# Redesigning a minibinder against ribonuclease VapC

The target was ribonuclease VapC from Spirosomataceae bacterium TFI 002, in a sequence that may represent one domain of the protein. Its binding site was a mostly helical surface, with hydrophobic side chains flanked by charged residues and stretches of accessible backbone.

Target sequence: MKVRNLVFDSSIWIDALNGVETQEVKLLKHCIENNDPVVIFPIIARELLQGIRQDDLYHKVLKNLKGFPIVTCDIWELEIGAADLFRSLRKKGITIRKPNDCVIAFIAIYHNLILVHNDSDFNLIASGSKLEVHKS

Starting minibinder, 76 residues: QSESELDKRLDKIEKYLVNLHGRLLAEDLSPDDSEAEKERKADYYKRKVSMILGKSPDDPEIKGMSIEEFLEFAKQ

All structures and effects on binding described here were computed, not measured.

The starting binder lay against the site mainly through its first helix. Binder Leu6, Leu10, Ile13, Tyr16, Leu17 and Leu20 supplied most of the packing, while binder Asp7, Lys12 and Glu14 formed salt bridges with target Lys60, Glu33 and Lys63, respectively. Both chains had a leucine at position 17, so the two need keeping apart. At each step, mutations were made in the parent sequence, meaning the best design up to that point.

## Step 1: R9I/L17K

The predicted effect of R9I/L17K on binding was strongly negative. In the parent sequence, binder Arg9 hydrogen-bonded to the backbone of target Ala16 and paired with target Glu21, although it also sat near the like charge of target Lys29. Binder Leu17 rested against target Asn64, Gly67 and Phe68.

The variant could not be placed reliably on the target, so there were no new contacts to inspect. Burying a lysine's charge against target Phe68 was a plausible cost, but its share could not be separated from the loss of the arginine. Neither mutation was kept.

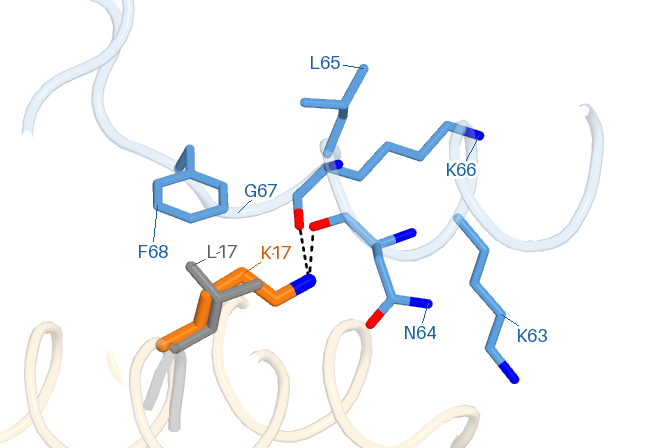
L17K near target Asn64, Gly67 and Phe68, with the old side chain in gray, the new one in orange and target residues in blue. Throughout, dashed lines are the polar contacts of just the one model drawn; a bond that most other predictions lack is treated as absent in the text.

## Step 2: L10V/K12V

Relative to the parent sequence, L10V/K12V was predicted to strongly disfavor complex formation. Binder Leu10 had lain against target Lys60, and binder Lys12 had paired with target Glu33. The variant had no dependable binding geometry. Valine reaches less far than leucine, cannot form a salt bridge and is a relatively poor helix former, so either mutation could have contributed. Both were discarded.

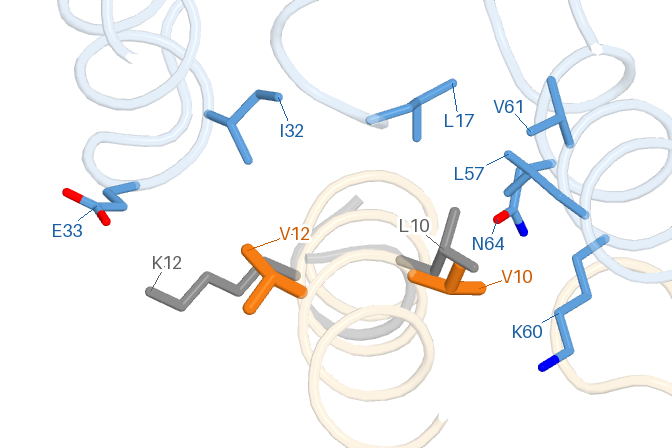
L10V/K12V with target residues including Ile32, Glu33, Leu57 and Lys60.

## Step 3: Q1Y/K12Y

In models of the complex, the Q1Y/K12Y variant bound less favorably than the parent sequence. At the binder's N-terminus, Gln1 had hydrogen-bonded to the backbone of target Leu17, whereas Tyr1 only grazed target Asn18 and Gln54. Binder Tyr12 gave up the salt bridge with target Glu33 and leaned on target Lys29 and Ile32 instead. Binder Arg9 also lost its pairing with target Glu21. The new aromatic packing apparently did not repay the polar contacts it displaced, and the parent sequence stayed.

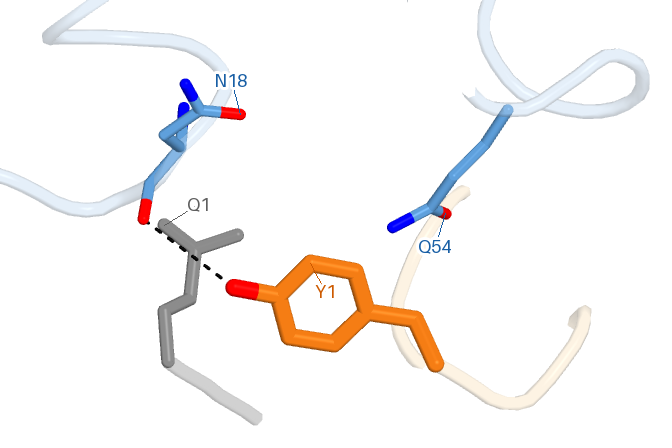
Q1Y beside target Asn18 and Gln54, with the old binder superimposed on the new pose.

## Step 4: D7Y

Binding of the D7Y variant was predicted to be severely impaired. Binder Asp7, early in the first helix, had formed a salt bridge with target Lys60, and with tyrosine there the complex had no trustworthy arrangement. Because this mutation came alone, the loss could be assigned to position 7. The missing negative charge, the bulk of the ring or both may have been responsible. Asp7 was retained.

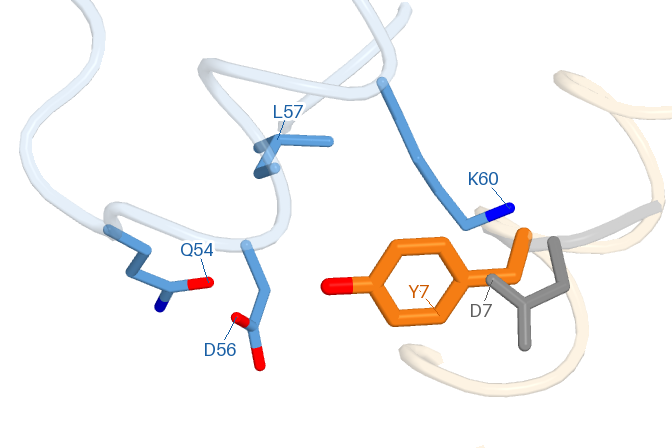
D7Y with target Gln54, Asp56, Leu57 and Lys60.

## Step 5: L6H

The computed binding outcome for L6H, compared with the parent sequence, was a wash. Binder Leu6 had packed against target Leu17 and Leu57. Histidine kept the contact with Leu57 and hydrogen-bonded to the backbone of target Leu17, a bond that binder Gln1 now lost.

Nearby, binder Arg9 moved from target Ala16 and Glu21 to target Leu17, and binder Glu3 approached the like charge of target Asp56. These gains and losses seemed to cancel, and the mutation was not carried forward.

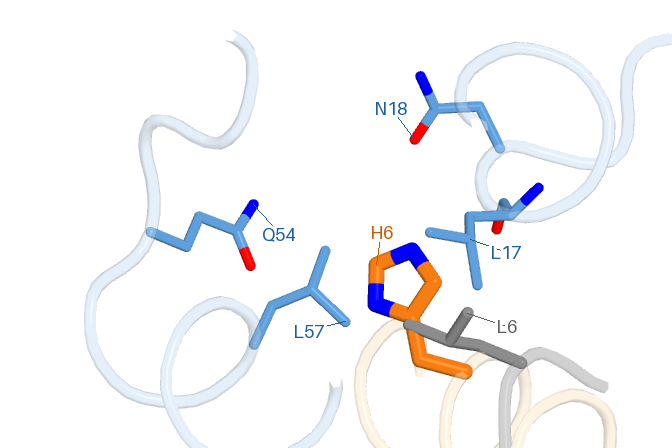
L6H among target Leu17, Asn18, Gln54 and Leu57.

## Step 6: E14H

E14H had a large negative effect on predicted binding. Binder Glu14 had paired with target Lys63, and the variant's position on the target was too uncertain to interpret. Histidine is mostly uncharged at neutral pH and would be a poor substitute for a carboxylate facing a lysine. Together with D7Y, this suggested that the lysines along this target helix needed acidic partners. The glutamate stayed.

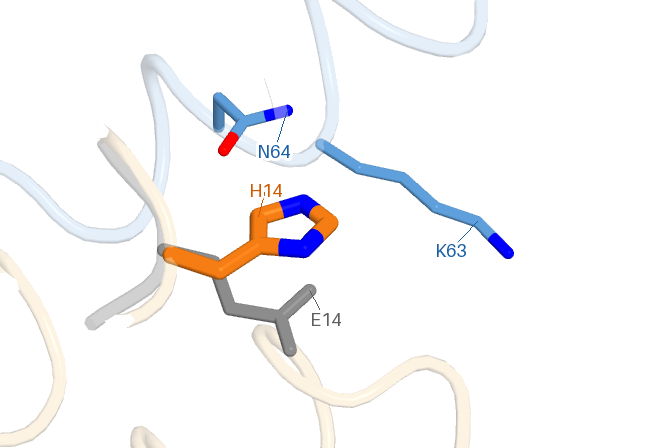
E14H next to target Lys63 and Asn64.

## Step 7: L6I/D7E

Against the parent sequence, L6I/D7E seemed to disfavor formation of the modelled complex. Binder Ile6 only brushed target Leu17 and Leu57, where leucine had packed, while binder Glu7 preserved the salt bridge with target Lys60. Binder Gln1 and Arg9 lost their hydrogen bonds to the target backbone, and Arg9 also let go of target Glu21.

Isoleucine branches closer to the backbone than leucine, which may have loosened this end of the helix, though the longer acid could also have shifted it. The pair was dropped.

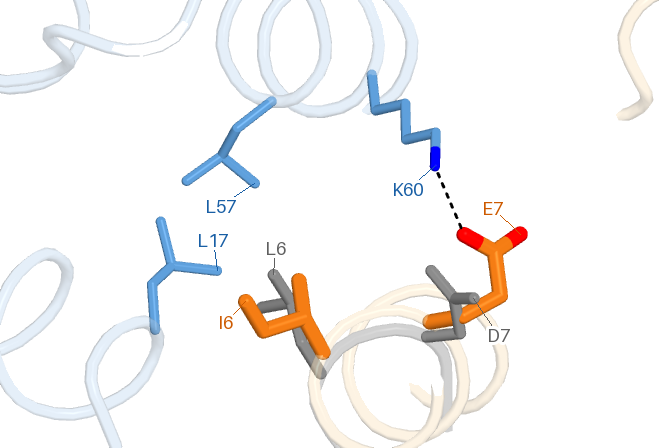
L6I/D7E with target Leu17, Leu57 and Lys60.

## Step 8: Q1Y/L17F

In the calculations, Q1Y/L17F bound far less favorably than the parent sequence. Binder Gln1 had bonded to the backbone of target Leu17, while the binder's own Leu17 had fitted against target Asn64, Gly67 and Phe68. No credible docked structure emerged for the variant.

A glycine lets a partner helix approach closely, and there may have been too little room there for a rigid phenyl ring. However, Q1Y had also appeared in an earlier unfavorable pair, so the phenylalanine could not be singled out. Neither mutation was adopted.

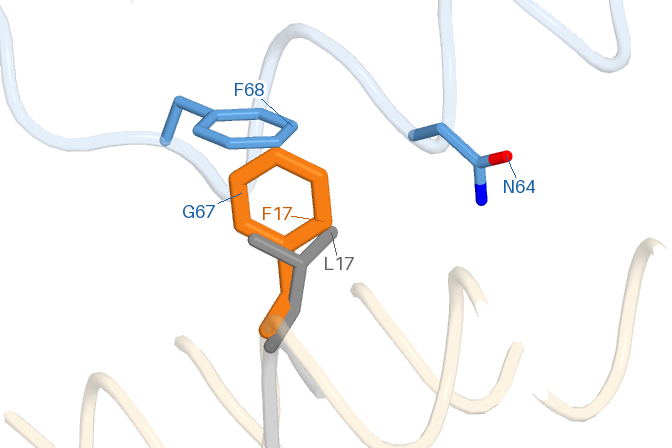
L17F near target Asn64, Gly67 and Phe68, with the variant superimposed on the earlier design's pose.

## Step 9: N19T/R23L

In terms of predicted binding, the N19T/R23L variant was impaired. Toward the far end of the first helix, binder Thr19 lay against target Asn35 as asparagine had, and binder Leu23 skimmed that residue as lightly as arginine had. Farther away, binder Arg9 lost its bonds to target Ala16 and Glu21, along with its proximity to target Lys29. The contacts at the mutated positions did not explain the result. The parent sequence stood.

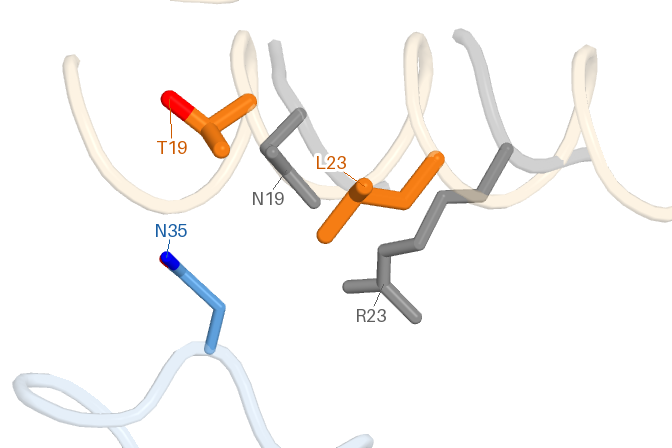
N19T/R23L beside target Asn35.

## Step 10: L6F/K8E

The predicted binding outcome for L6F/K8E was a gain over the parent sequence. Binder Phe6 kept the packing against target Leu17 and Leu57 and extended it to target Val61. Binder position 8 made no persistent contact with the target as either lysine or glutamate. Elsewhere, binder Glu3 gained a salt bridge with target Lys60, and binder Arg9 bonded to the backbone of target Leu17 while leaving target Glu21 and Lys29.

The larger ring may have filled the hydrophobic patch better, or the charge reversal may have suited a lysine-rich site from a distance. Both mutations went into the new parent sequence.

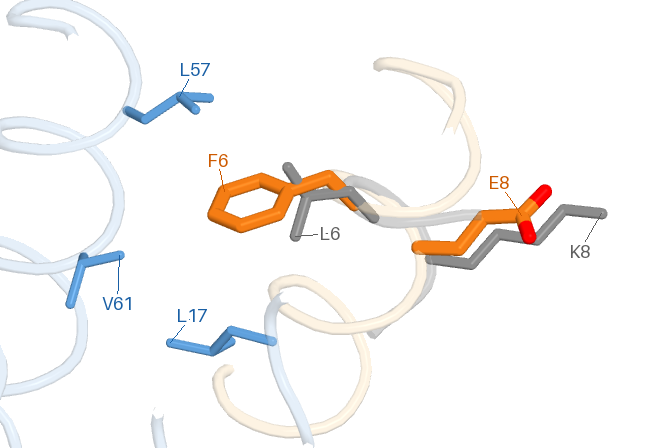
L6F/K8E with target Leu17, Leu57 and Val61.

## Step 11: R9F

The effect of R9F on computed binding was positive. Binder Arg9 had packed against target Leu17 and hydrogen-bonded to its backbone. Phenylalanine spread across target Ala16, Leu17, Leu28 and Lys29. Binder Leu10 and Lys12 also gained packing against target Leu17 and Glu33, respectively, although binder Glu3 lost its salt bridge with target Lys60.

The arginine's polar contacts had come and gone in earlier steps without tracking the outcome. Its surroundings, including the aliphatic stem of target Lys29, probably suited an uncharged ring better. R9F joined the parent sequence.

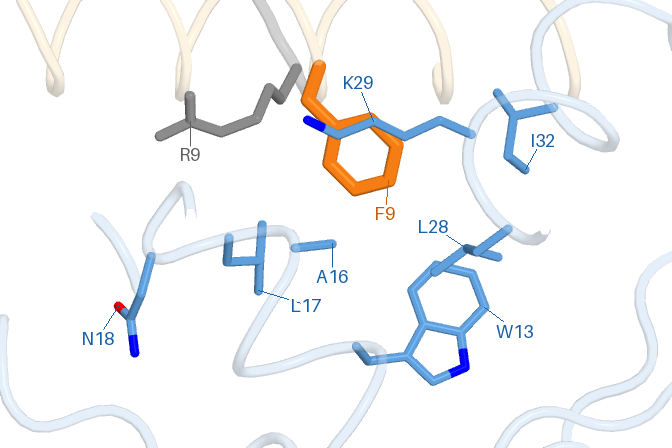
R9F among target residues including Trp13, Ala16, Leu17, Leu28 and Lys29.

## Step 12: Q1M

Relative to the parent sequence, Q1M was predicted to leave complex formation essentially unaffected. By now binder Gln1 had no lasting contact with the target, and methionine settled against target Asn18 and Gly19. Chain ends are often mobile, which may be why the added packing counted for so little. The mutation was not kept.

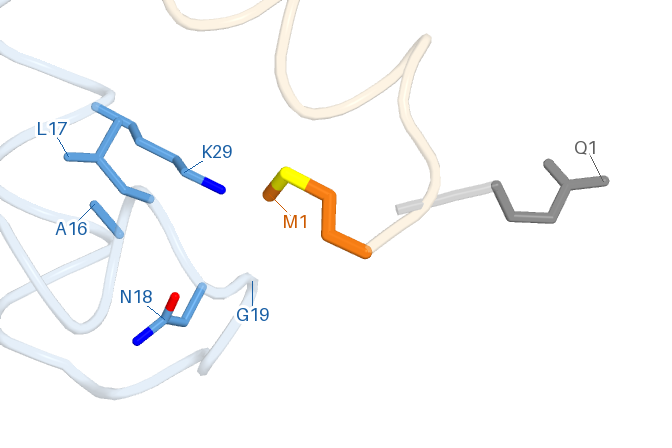
Q1M near target residues including Asn18 and Gly19, with the old binder superimposed on the new pose.

## Step 13: E3D

In the modelled complex, the E3D variant bound about as favorably as the parent sequence. Neither acid at binder position 3 engaged the target consistently, and binder Leu10 lost its contact with target Leu17 at no evident cost. Shortening an uninvolved side chain while preserving its charge would be expected to matter little. Glu3 remained.

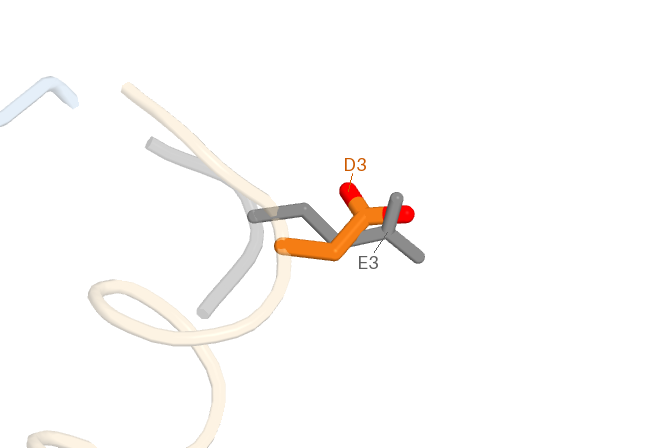
E3D on the binder, with no target residue near enough to be drawn.

## Step 14: F6L/N19H

Predicted binding of the F6L/N19H variant was improved. Binder Phe6 had by this point lost its contact with target Val61, and the restored leucine covered the same remaining residues, target Leu17 and Leu57. Binder His19 rested on target Asn35, as asparagine had. Binder Phe9 lost touch with target Leu28, and binder Leu10 with target Leu17.

These contacts did not account for the gain. The imidazole may have offered target Asn35 a broader face, or leucine may have fitted better beside binder Phe9, but neither mutation was tested alone. Both were carried forward.

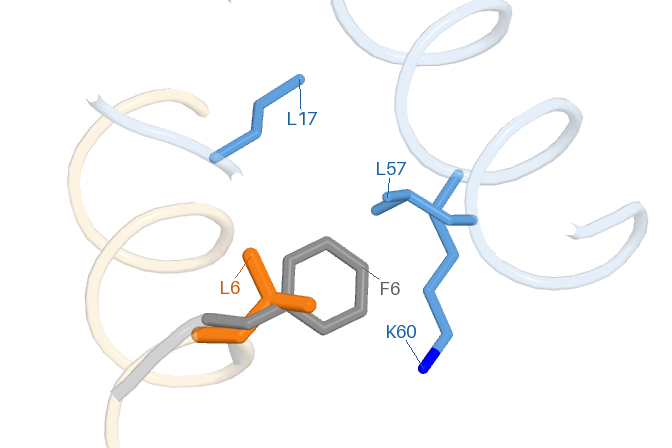
F6L with target Leu17, Leu57 and Lys60.

## Step 15: L17I

Compared with the parent sequence, L17I gave a loss in predicted binding. Binder Ile17 touched target Asn64, Gly67 and Phe68 just as leucine had, so its partners gave no explanation. As the two side chains are isomers of similar hydrophobicity, the difference probably lay in their detailed shape or in isoleucine's weaker preference for a helix. Leucine was retained.

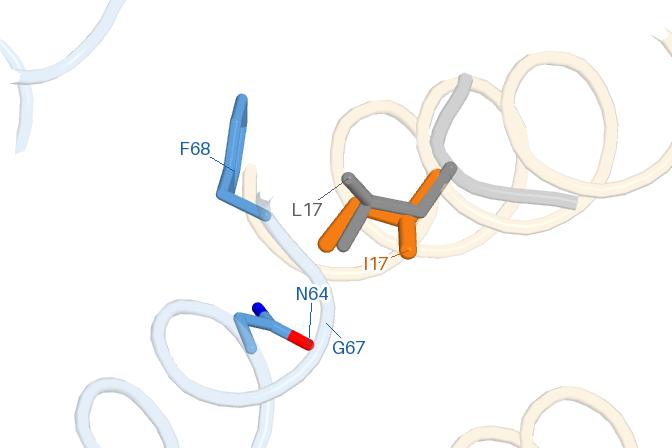
L17I against target Asn64, Gly67 and Phe68.

## Step 16: Y16S

The modelled effect of Y16S on binding was negative. Binder Tyr16 had packed against target Ile32, Asn35, Val38 and Phe68 and hydrogen-bonded to the backbone of target Asp36 and Val38. Serine retained only the contact with target Ile32, which binder Phe9 now also reached. Serine has a hydroxyl too, but without the ring it presumably could neither cover this surface nor reach the target loop. The mutation was rejected.

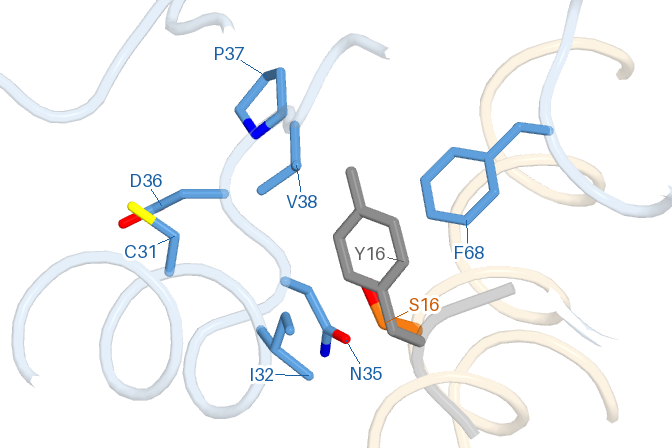
Y16S with target residues including Ile32, Asn35, Asp36, Val38 and Phe68.

## Step 17: L10V/L17N

Relative to the parent sequence, L10V/L17N was computed to disfavor complex formation heavily. Binder Val10 still lay against target Lys60. Binder Asn17 stayed in contact with target Gly67 and Phe68 but exchanged packing against target Asn64 for a hydrogen bond to its backbone. The backbone of binder Glu14 also gained a hydrogen bond to target Asn64.

Polar groups must shed water to form such bonds, so these may have been poor compensation for leucine's nonpolar surface. L10V had also been part of the large loss in step 2, however, and could have contributed here. Neither mutation was kept.

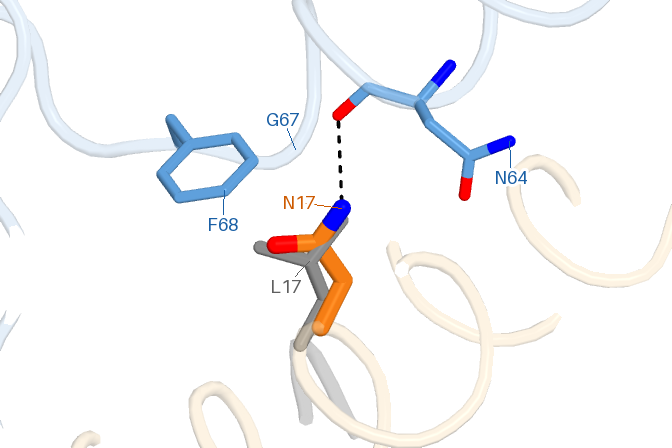
L17N with target Asn64, Gly67 and Phe68.

## The resulting design

The best design overall came from step 14: QSESELDEFLDKIEKYLVHLHGRLLAEDLSPDDSEAEKERKADYYKRKVSMILGKSPDDPEIKGMSIEEFLEFAKQ

It differed from the start by K8E/R9F/N19H, position 6 having returned to leucine. Its predicted binding was far better than that of the starting design, and its interface was modelled with confidence. Of the retained mutations, only R9F had been tested alone.

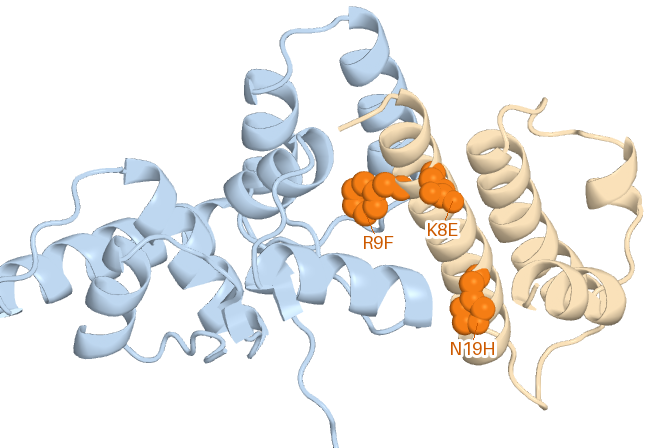
The whole final complex, with the target in pale blue, the binder in pale orange and the side chains that differ from the start as orange spheres.

## What this target wants from a binder

The predictions favored a helix with a continuous hydrophobic face. At one end, binder position 6 took leucine or phenylalanine against target Leu17 and Leu57, and tolerated histidine, while position 9 did better with phenylalanine than arginine beside target Ala16, Leu17 and Lys29. Farther along, binder Tyr16 combined ring packing with hydrogen bonds to the target loop, and binder Leu17 fitted over target Asn64, Gly67 and Phe68. Binder Leu10 was best left in place, although it was only changed in pairs. Binder Ile13, Leu20, His21 and Ile52 also made contacts but were never varied.

Around that face, the predictions favored complementary charges: acids at binder positions 7 and 14 for target Lys60 and Lys63 and, less certainly, lysine at position 12 for target Glu33. Binder Glu8 and His19 accompanied predicted gains without a clear role, while Q1M and E3D made little difference.

The changes to avoid, by these predictions, were replacing the acids at positions 7 and 14 with uncharged rings, shrinking Tyr16 and altering binder Leu17, where even isoleucine fell short. Every variant that introduced a β-branched residue into the first helix also fared worse, though most of those carried a second mutation.